Antibody Fv variants against an Activator of Hsp90 ATPase 1 family protein

The target was an Activator of Hsp90 ATPase 1 family protein from Micrococcales.

Target sequence: MPTYDVAVARLVEAPVGRVWAAWTTPEDLRAWWGPTGFTCPRAEVDLRVGGRIAVTMRAPQEWGGFEQHSAWTIIEASAPTLLRYVFRFTDADGWAITPAQAGIPAEGVPDEGRHEVLLTDLGDGRTELRMTEHGYTTTDARDMSRTGLEQCLDKLTALVETGRAERPAGAA

Starting Fv: VH: QITLKESGPTLVKPTQTLTLTCTFSGFSSEFALVVLSWIRQPPGKALEWLASILYRDYKNYNPSLKSRLTVTKDTSKNQVVLTMTNMDPVDTATYYCARSYFVPLGYWGQGTLVTVSS VL: DIQMTQSPSSLSTSVGDRVTITCRASQDVDVMLAWYQQKPGKAPKLLIYDAKHLHSGVASRFSGSGSGTDFTFTISSLQPEDVATYFCQQSRKLPYTFGQGTKLEIK

A model of the two together, with the target as the first chain:
């Protein structure tokens, strides 16, 4: 059965260490995790092989405020350049559930997905971010997941960029 | 492949109740983040959002019309039903069913023209 | 309700020309703005979401920009198949609201 990967590359106007912190610090994850309009009320990080990053995204109230949880079991963490993990949806208590049980379109979405975050230091305070998600078995599932990831990365980019950030509300 | 199709009467008399059905395929309305919406467009005028329904039967209505609108969902038939009471000639419009998933209104039905005339 | 004011209301130009359409929201909508194309007798087609992102399968000559209250939609080189009406839509607050549209024609 063929698989289709999500692959996204971004130029981020921030140093590699800052981008690494955004992926590995609970406070940063709570600021950016979730697609456009979502919030992240919970993030926990145990940054070691076999450790987990556990996050929750919450829909806006207009969409009923539902929550989805996930845990990322770390298989490689080479700071500040490589984070590789196995992604699973979980219930609120951290137990693994299927994509269907998590309330997402399940066709083509794997129960476990291997993800890779690769950060390349470009110099001059810039980073190239490459994100890969493996294992989707339909192009619709891959494309929907890519859209959600790109929305999350927009928020990550806005969070970590200084001097190039869009004019944020309440910045002063 | 995602499809949506609107069905129902094309001619309604003033004061009557309109019932429109959207039949969809290629996705389940039982998933979070999937929103099914009704939108209308009077001839030559702007689109107007009417109502949306989500999984767990959560609903939103345009406040200007909410006393006249009901949206329901039958997941076993892959259908969403819009009921609009007390129709008036100003409600003549093409009525659309559309789906949102992360992006607003990414998939639309072909629409059905409803004429309200005595 | 958030009013969406779109300009111009109509535009006639030549194949190959750059087309620019603007949309102004009466309140801050952040980046939660979409652009649609609608041809006569057809349903709208989503082109741009979150102000700047192309929807799947949309040609790269279409682009969008802006945040807050001021948004721009651009066709870099007009093609014959782009004759349509173009609408913006905000999704920051209910009720979702649309611009009146810009009718685009080729001379």
């Amino acid at each position: 059965m063929p698989t289709y990967d999500v692959a996204v590359a971004r130029l981020v106007e921030a140093p590699v260490g800052r981008v690494w912190a955004a992926w590995t610090t609970p406070e940063d994850l709570r600021a950016w995790w979730g697609p456009t309009g979502f919030t992240c009320p919970r993030a926990e990080v145990d940054l070691r092989v076999g450790g987990r990053i556990a996050v929750t995204m919450r829909a806006p109230q207009e969409w009923g405020g539902f929550e989805q949880h996930s845990a990322w079991t770390i298989i490689e963490a080479s700071a500040p350049t490589l984070l590789r993990y196995v992604f699973r949806f979980t219930d609120a208590d951290g137990w693994a559930i299927t994509p269907a049980q998590a309330g997402i379109p399940a066709e083509g979405v794997p129960d476990e997905g291997r993800h890779e975050v690769l950060l390349t230091d470009l110099g001059d305070g810039r980073t190239e971010l490459r994100m890969t998600e493996h294992g989707y078995t339909t192009t619709d599932a891959r494309d929907m997941s890519r859209t959600g990831l790109e929305q999350c990365l927009d928020k990550l980019t806005a969070l970590v960029e200084t001097g190039r950030a869009e004019r944020p509300a309440g910045a002063a | 492949q995602i499809t949506l199709k609107e069905s129902g009467p094309t001619l309604v008399k003033p004061t009557q109740t309109l019932t429109l059905t959207c039949t969809f395929s290629g996705f389940s309305s039982e998933f979070a983040l999937v929103v099914l919406s009704w939108i209308r467009q009077p001839p030559g005028k702007a689109l107007e959002w009417l109502a949306s329904i989500l999984y767990r039967d959560y609903k939103n209505y345009n406040p200007s019309l909410k006393s006249r609108l009901t949206v329901t969902k039958d997941t076993s038939k892959n259908q969403v039903v819009l009921t609009m009471t007390n129709m008036d000639p100003v409600d003549t419009a093409t009525y659309y069913c559309a789906r949102s998933y992360f992006v607003p209104l990414g998939y639309w039905g072909q629409g059905t023209l409803v004429t309200v005339s005595s | 309700d958030i009013q969406m004011t779109q300009s111009p209301s109509s535009l006639s130009t030549s194949v190959g020309d750059r087309v620019t359409i603007t949309c102004r929201a009466s309140q801050d909508v952040d980046v939660m703005l979409a652009w649609y194309q609608q041809k006569p007798g057809k349903a709208p087609k989503l082109l741009i979401y979150d102000a700047k992102h192309l929807h799947s399968g949309v040609a790269s000559r279409f682009s969008g920009s802006g945040s807050g209250t001021d948004f721009t939609f651009t066709i870099s080189s007009l093609q014959p198949e782009d004759v349509a009406t173009y609408f913006c839509q905000q999704s920051r607050k209910l009720p979702y609201t649309f611009g009146q549209g810009t009718k685009l024609e080729i001379k």

All structures and binding effects described here were computed, and none was measured.

1. H:Phe31→Asp, in CDR-H1, gave higher predicted affinity than the starting Fv and became the reference. (H: and L: mark the heavy and light chains, target residues have no prefix, and each chain is numbered sequentially.) The phenylalanine had lain against Gly103, Ile104 and Pro105 in a target loop, whereas the aspartate met only Pro105. Meanwhile H:Leu33 reached Ile104 and H:Phe102 reached Met144. Removing the bulky ring may have let these other hydrophobic side chains settle closer to the target.

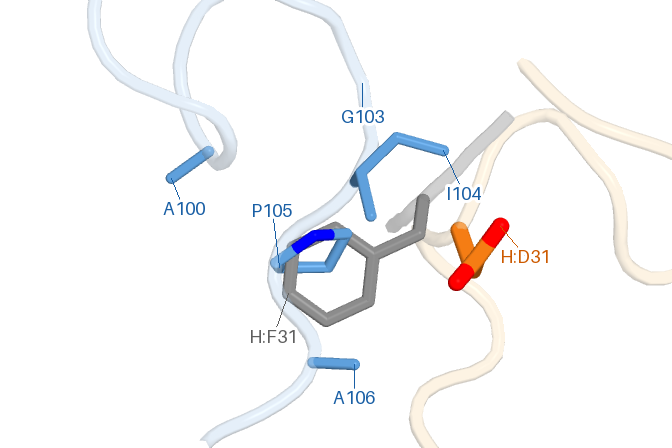
H:Phe31→Asp beside Gly103, Ile104 and Pro105, with the old side chain in gray, the new one in orange and target residues in blue. Only one of the repeated predictions is pictured each time, with dashes for its possible hydrogen bonds; only those that persist from model to model count as bonds in the text.

2. The framework replacement L:Tyr49→Lys was computed to be strongly unfavorable, and the reference stood. The tyrosine had only grazed Thr147 and Gln151 on a target helix, yet the lysine variant could not be placed reliably on the target. Such light contact did not explain the size of the effect; the ring may have supported the neighboring binding loops.

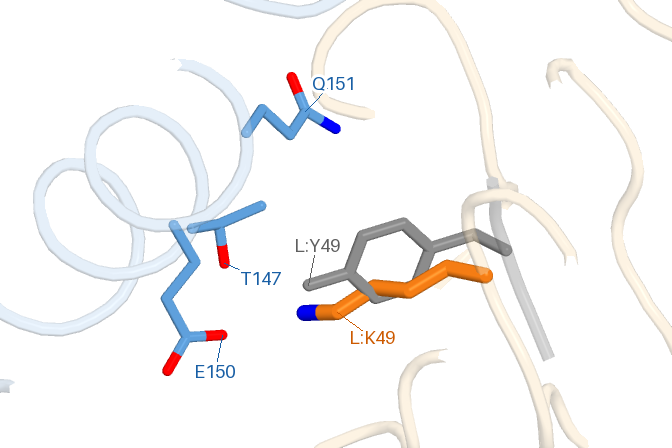
L:Tyr49→Lys near Thr147, Glu150 and Gln151.

3. With H:Ala32→Pro in CDR-H1, predicted affinity was much lower, so alanine stayed. It had rested on Phe66 and Gly103 and formed a backbone-to-backbone hydrogen bond with Gly103. No dependable bound structure emerged for the variant. Proline lacks an amide hydrogen and restricts the backbone, and either property could have disrupted that pairing.

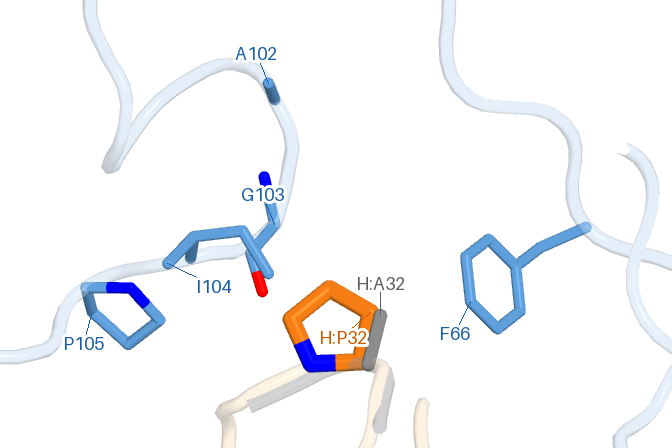
H:Ala32→Pro overlaid on the reference pose, with Phe66, Gly103 and Ile104.

4. L:Tyr49→Thr/L:Leu94→His lowered predicted affinity and was set aside. The shorter threonine lost the tyrosine's faint contact with the helix, while histidine in CDR-L3 sat against Glu62 as leucine had. Nearby, the packing of L:Asp50 shifted from Thr36 to Gln151. A role for the tyrosine ring would fit variant 2 as well, but the cost could not be assigned to either replacement.

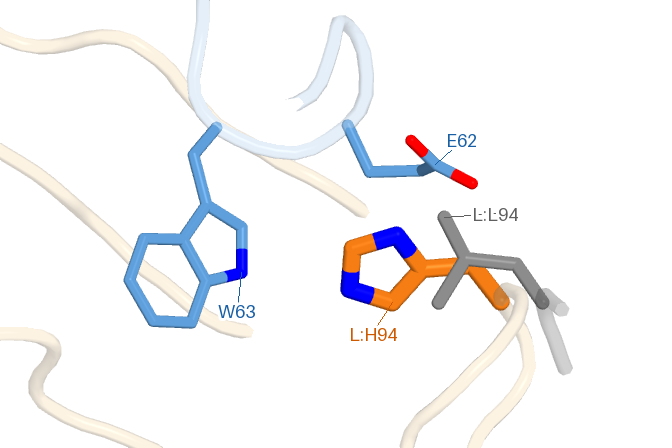
L:Leu94→His next to Glu62 and Trp63.

5. L:Asp50→Gln, in CDR-L2, was computed to be highly unfavorable and was not kept. The aspartate had leaned on Thr36 and hydrogen-bonded to Thr36 and Gln151, despite lying near the like-charged Asp154. Glutamine removed that charge, but the modelled binding mode became uncertain. The hydrogen bonds of the short carboxylate probably outweighed any repulsion.

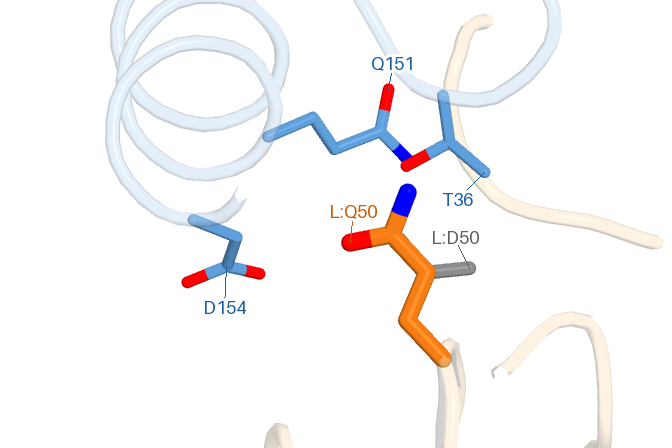
L:Asp50→Gln superimposed on the reference pose, with Thr36, Gln151 and Asp154.

6. H:Leu33→Phe/H:Leu54→Thr left predicted affinity essentially unchanged, and the reference was retained. In CDR-H1, H:Leu33 had contacted Phe38, Phe66 and Ile104; the phenylalanine gave up Phe38 and added Trp63 and Met144. In CDR-H2, threonine stayed on Trp63, as H:Leu54 had. The surrounding contacts rearranged: H:Tyr55 gained Trp63 and a hydrogen bond to the Gly103 backbone, and H:Arg56 met Phe66. However, H:Asp31 left Pro105, and H:Ala32 lost both Phe66 and its bond to Gly103. Gains and losses appeared to cancel.

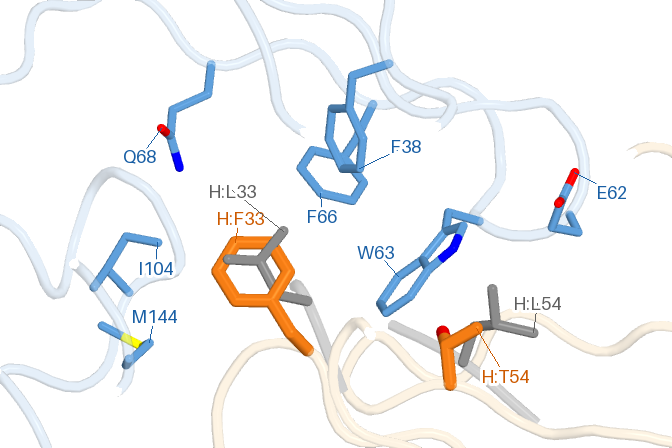
H:Leu33→Phe/H:Leu54→Thr among Phe38, Trp63, Phe66, Ile104 and Met144.

7. H:Leu33→Phe alone gave much higher predicted affinity and was carried forward in the new reference. The ring kept the leucine's contacts with Phe38, Phe66 and Ile104 and extended to the strand residues Met57 and Gln68, while H:Ala32 kept its backbone bond. It probably filled this largely hydrophobic pocket more completely. Comparison with variant 6 showed that H:Leu54→Thr had erased the benefit, perhaps because a smaller, more polar partner for Trp63 changed how the loops were seated.

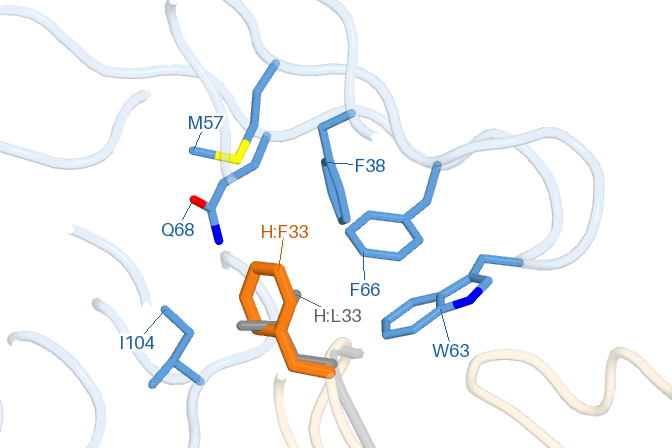
H:Leu33→Phe among Phe38, Met57, Phe66, Gln68 and Ile104.

8. For H:Ala32→Asp, the computed effect was strongly unfavorable, and the variant was dropped. Aspartate preserved the alanine's contacts with Phe66 and Gly103, including the backbone bond. Elsewhere, H:Tyr55 lost contact with Gly103, and the H:Phe102 backbone gained a hydrogen bond to Gln151. These small shifts did not account for the result. One possibility was the cost of stripping water from a carboxylate pressed against Phe66.

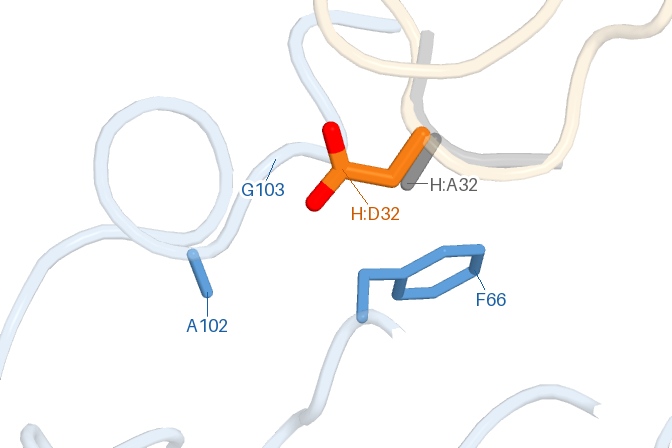
H:Ala32→Asp beside Phe66, Ala102 and Gly103.

9. The CDR-H2 variant H:Asn60→Val had far lower predicted affinity than the reference and went no further. Asparagine had hydrogen-bonded to the Glu62 backbone. Valine, whose side chain cannot do so, merely brushed Glu62 and Trp63. New contacts of H:Ser28 with Pro105 and L:Tyr96 with Trp63 apparently did not make up for the missing polar anchor.

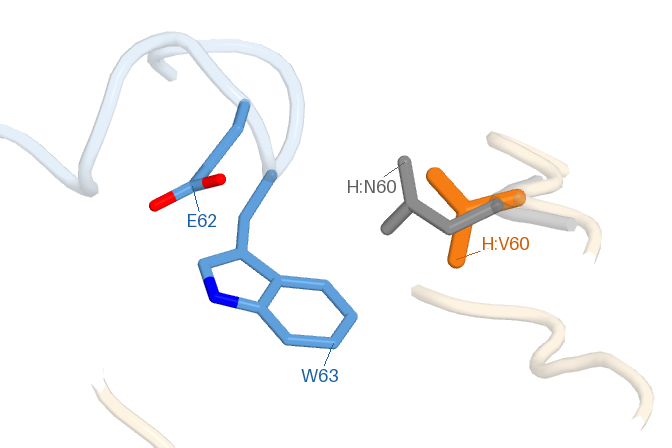
H:Asn60→Val with Glu62 and Trp63.

10. H:Arg56→Ser, also in CDR-H2, was computed to be very unfavorable, so arginine remained. It had made no consistent target contact in the reference, yet the serine variant yielded no trustworthy model of the complex. Direct contacts offered no explanation. The arginine might have stabilized its own loop or supplied longer-range attraction to this acidic target.

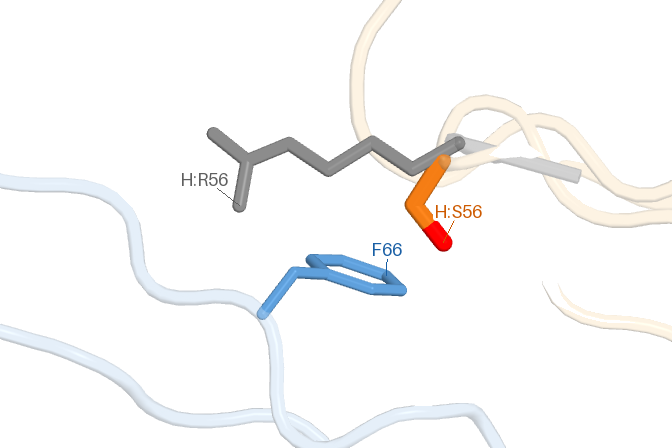
H:Arg56→Ser shown with Phe66.

11. H:Asp31→Thr was computed to be about neutral, and the reference kept aspartate. Both side chains touched Pro105, and the variant added a hydrogen bond from the H:Phe102 backbone to Gln151. Together with variant 1, this suggested that a small polar residue suited the position and that a negative charge was not required.

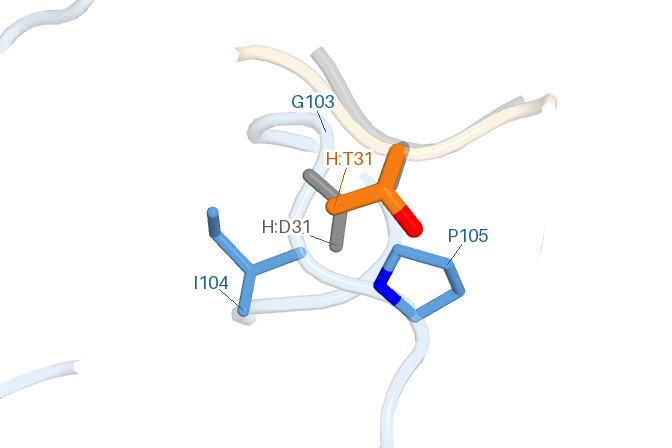
H:Asp31→Thr alongside Gly103, Ile104 and Pro105.

12. With H:Tyr58→His/H:Leu105→Phe, predicted affinity was higher, and both replacements entered the reference. In CDR-H2, histidine retained the tyrosine's packing against Trp63 and Gly64 and added a hydrogen bond to the Glu62 backbone. At the CDR-H3 position, neither leucine nor phenylalanine engaged the target consistently, although the nearby H:Phe102 backbone gained a bond to Gln151. The histidine's bond was a plausible contributor, as was an indirect effect on CDR-H3, but no variant separated them.

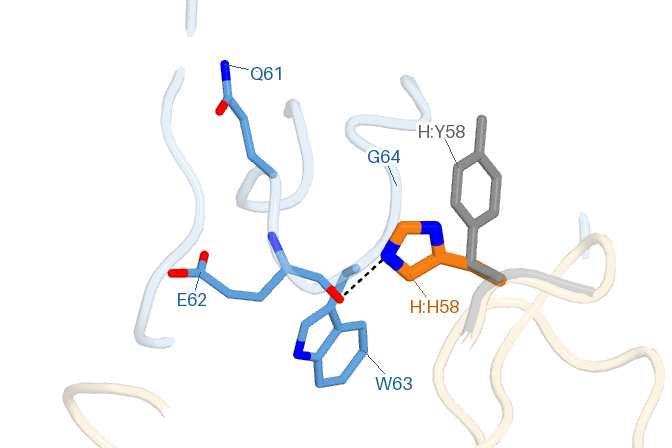
H:Tyr58→His beside Gln61, Glu62, Trp63 and Gly64.

13. H:Phe102→Val/L:Lys52→His sharply lowered predicted affinity, and neither replacement was adopted. The CDR-H3 phenylalanine had spanned Pro35 and the helix residues Met144, Thr147 and Gly148. Valine kept only Thr147 and the backbone bond to Gln151. In CDR-L2, histidine skimmed Asp154 just as lysine had. Farther away, H:His58 lost its bond to Glu62 and H:Phe33 picked up Trp63. Reduced CDR-H3 packing was a likely cause, though a light-chain contribution could not be excluded.

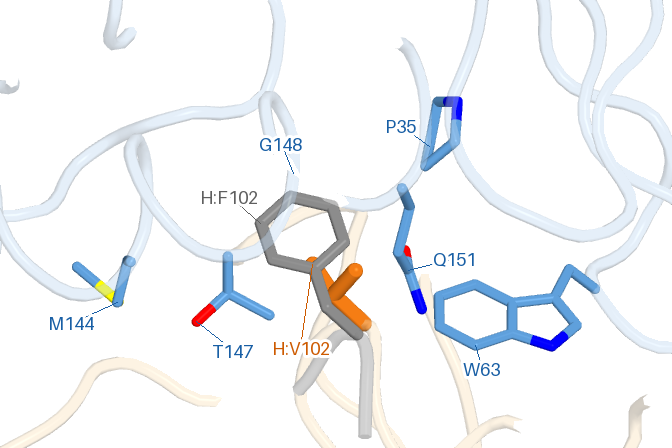
H:Phe102→Val with Pro35, Met144, Thr147, Gly148 and Gln151.

14. H:Phe102→Leu made little difference to predicted affinity, and the reference kept phenylalanine. Leucine held on to Pro35, Thr147 and the backbone bond to Gln151 but lost Met144 and Gly148, while H:Ser28 gained contact with Pro105. A hydrophobic side chain long enough to reach Pro35, which valine had not done, seemed sufficient even without a ring.

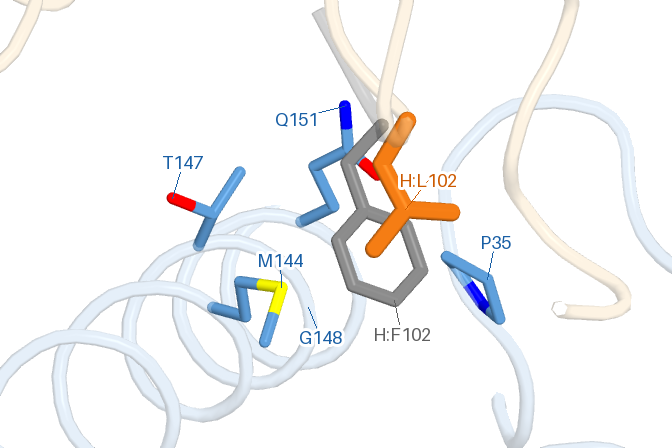
H:Phe102→Leu near Pro35, Met144, Thr147, Gly148 and Gln151.

The best design overall was variant 12, which carried H:Phe31→Asp/H:Leu33→Phe/H:Tyr58→His/H:Leu105→Phe. Its predicted affinity was much higher than that of the starting Fv, and its interface was modelled with confidence.

Final Fv: VH: QITLKESGPTLVKPTQTLTLTCTFSGFSSEDAFVVLSWIRQPPGKALEWLASILYRDHKNYNPSLKSRLTVTKDTSKNQVVLTMTNMDPVDTATYYCARSYFVPFGYWGQGTLVTVSS VL: DIQMTQSPSSLSTSVGDRVTITCRASQDVDVMLAWYQQKPGKAPKLLIYDAKHLHSGVASRFSGSGSGTDFTFTISSLQPEDVATYFCQQSRKLPYTFGQGTKLEIK

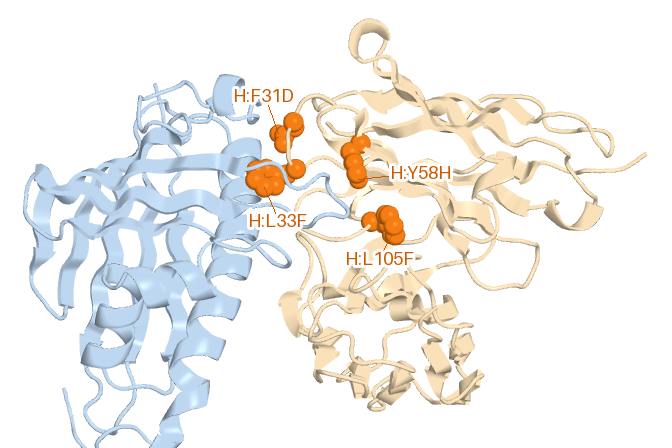
The whole final complex, with the target in pale blue, the Fv in pale orange and the side chains that differ from the start as orange spheres.

Against this target, the predictions favored hydrophobic packing held in place by hydrogen bonds. The clearest gain came from H:Phe33, an aromatic ring in the pocket formed by Phe38, Met57, Phe66, Gln68 and Ile104. Beside it, they favored the small H:Ala32, paired with the Gly103 backbone, and a small polar residue such as H:Asp31 or H:Thr31. The loop bearing Glu62 and Trp63 was best matched by the hydrophobic H:Leu54 and the hydrogen-bonding H:Asn60; H:His58 also bonded there, but was tested only together with H:Phe105. On the helix side, the models preferred a sizeable hydrophobic residue, H:Phe102 or H:Leu102, between Pro35 and Thr147, with L:Asp50 bridging Thr36 and Gln151.

The predictions argued against proline or aspartate in place of H:Ala32, threonine for H:Leu54, valine for H:Asn60 and glutamine for L:Asp50. They also disfavored valine for H:Phe102, though only as part of a pair. Finally, they favored keeping L:Tyr49 and H:Arg56, whose scant contact with the target did not make them safe to replace.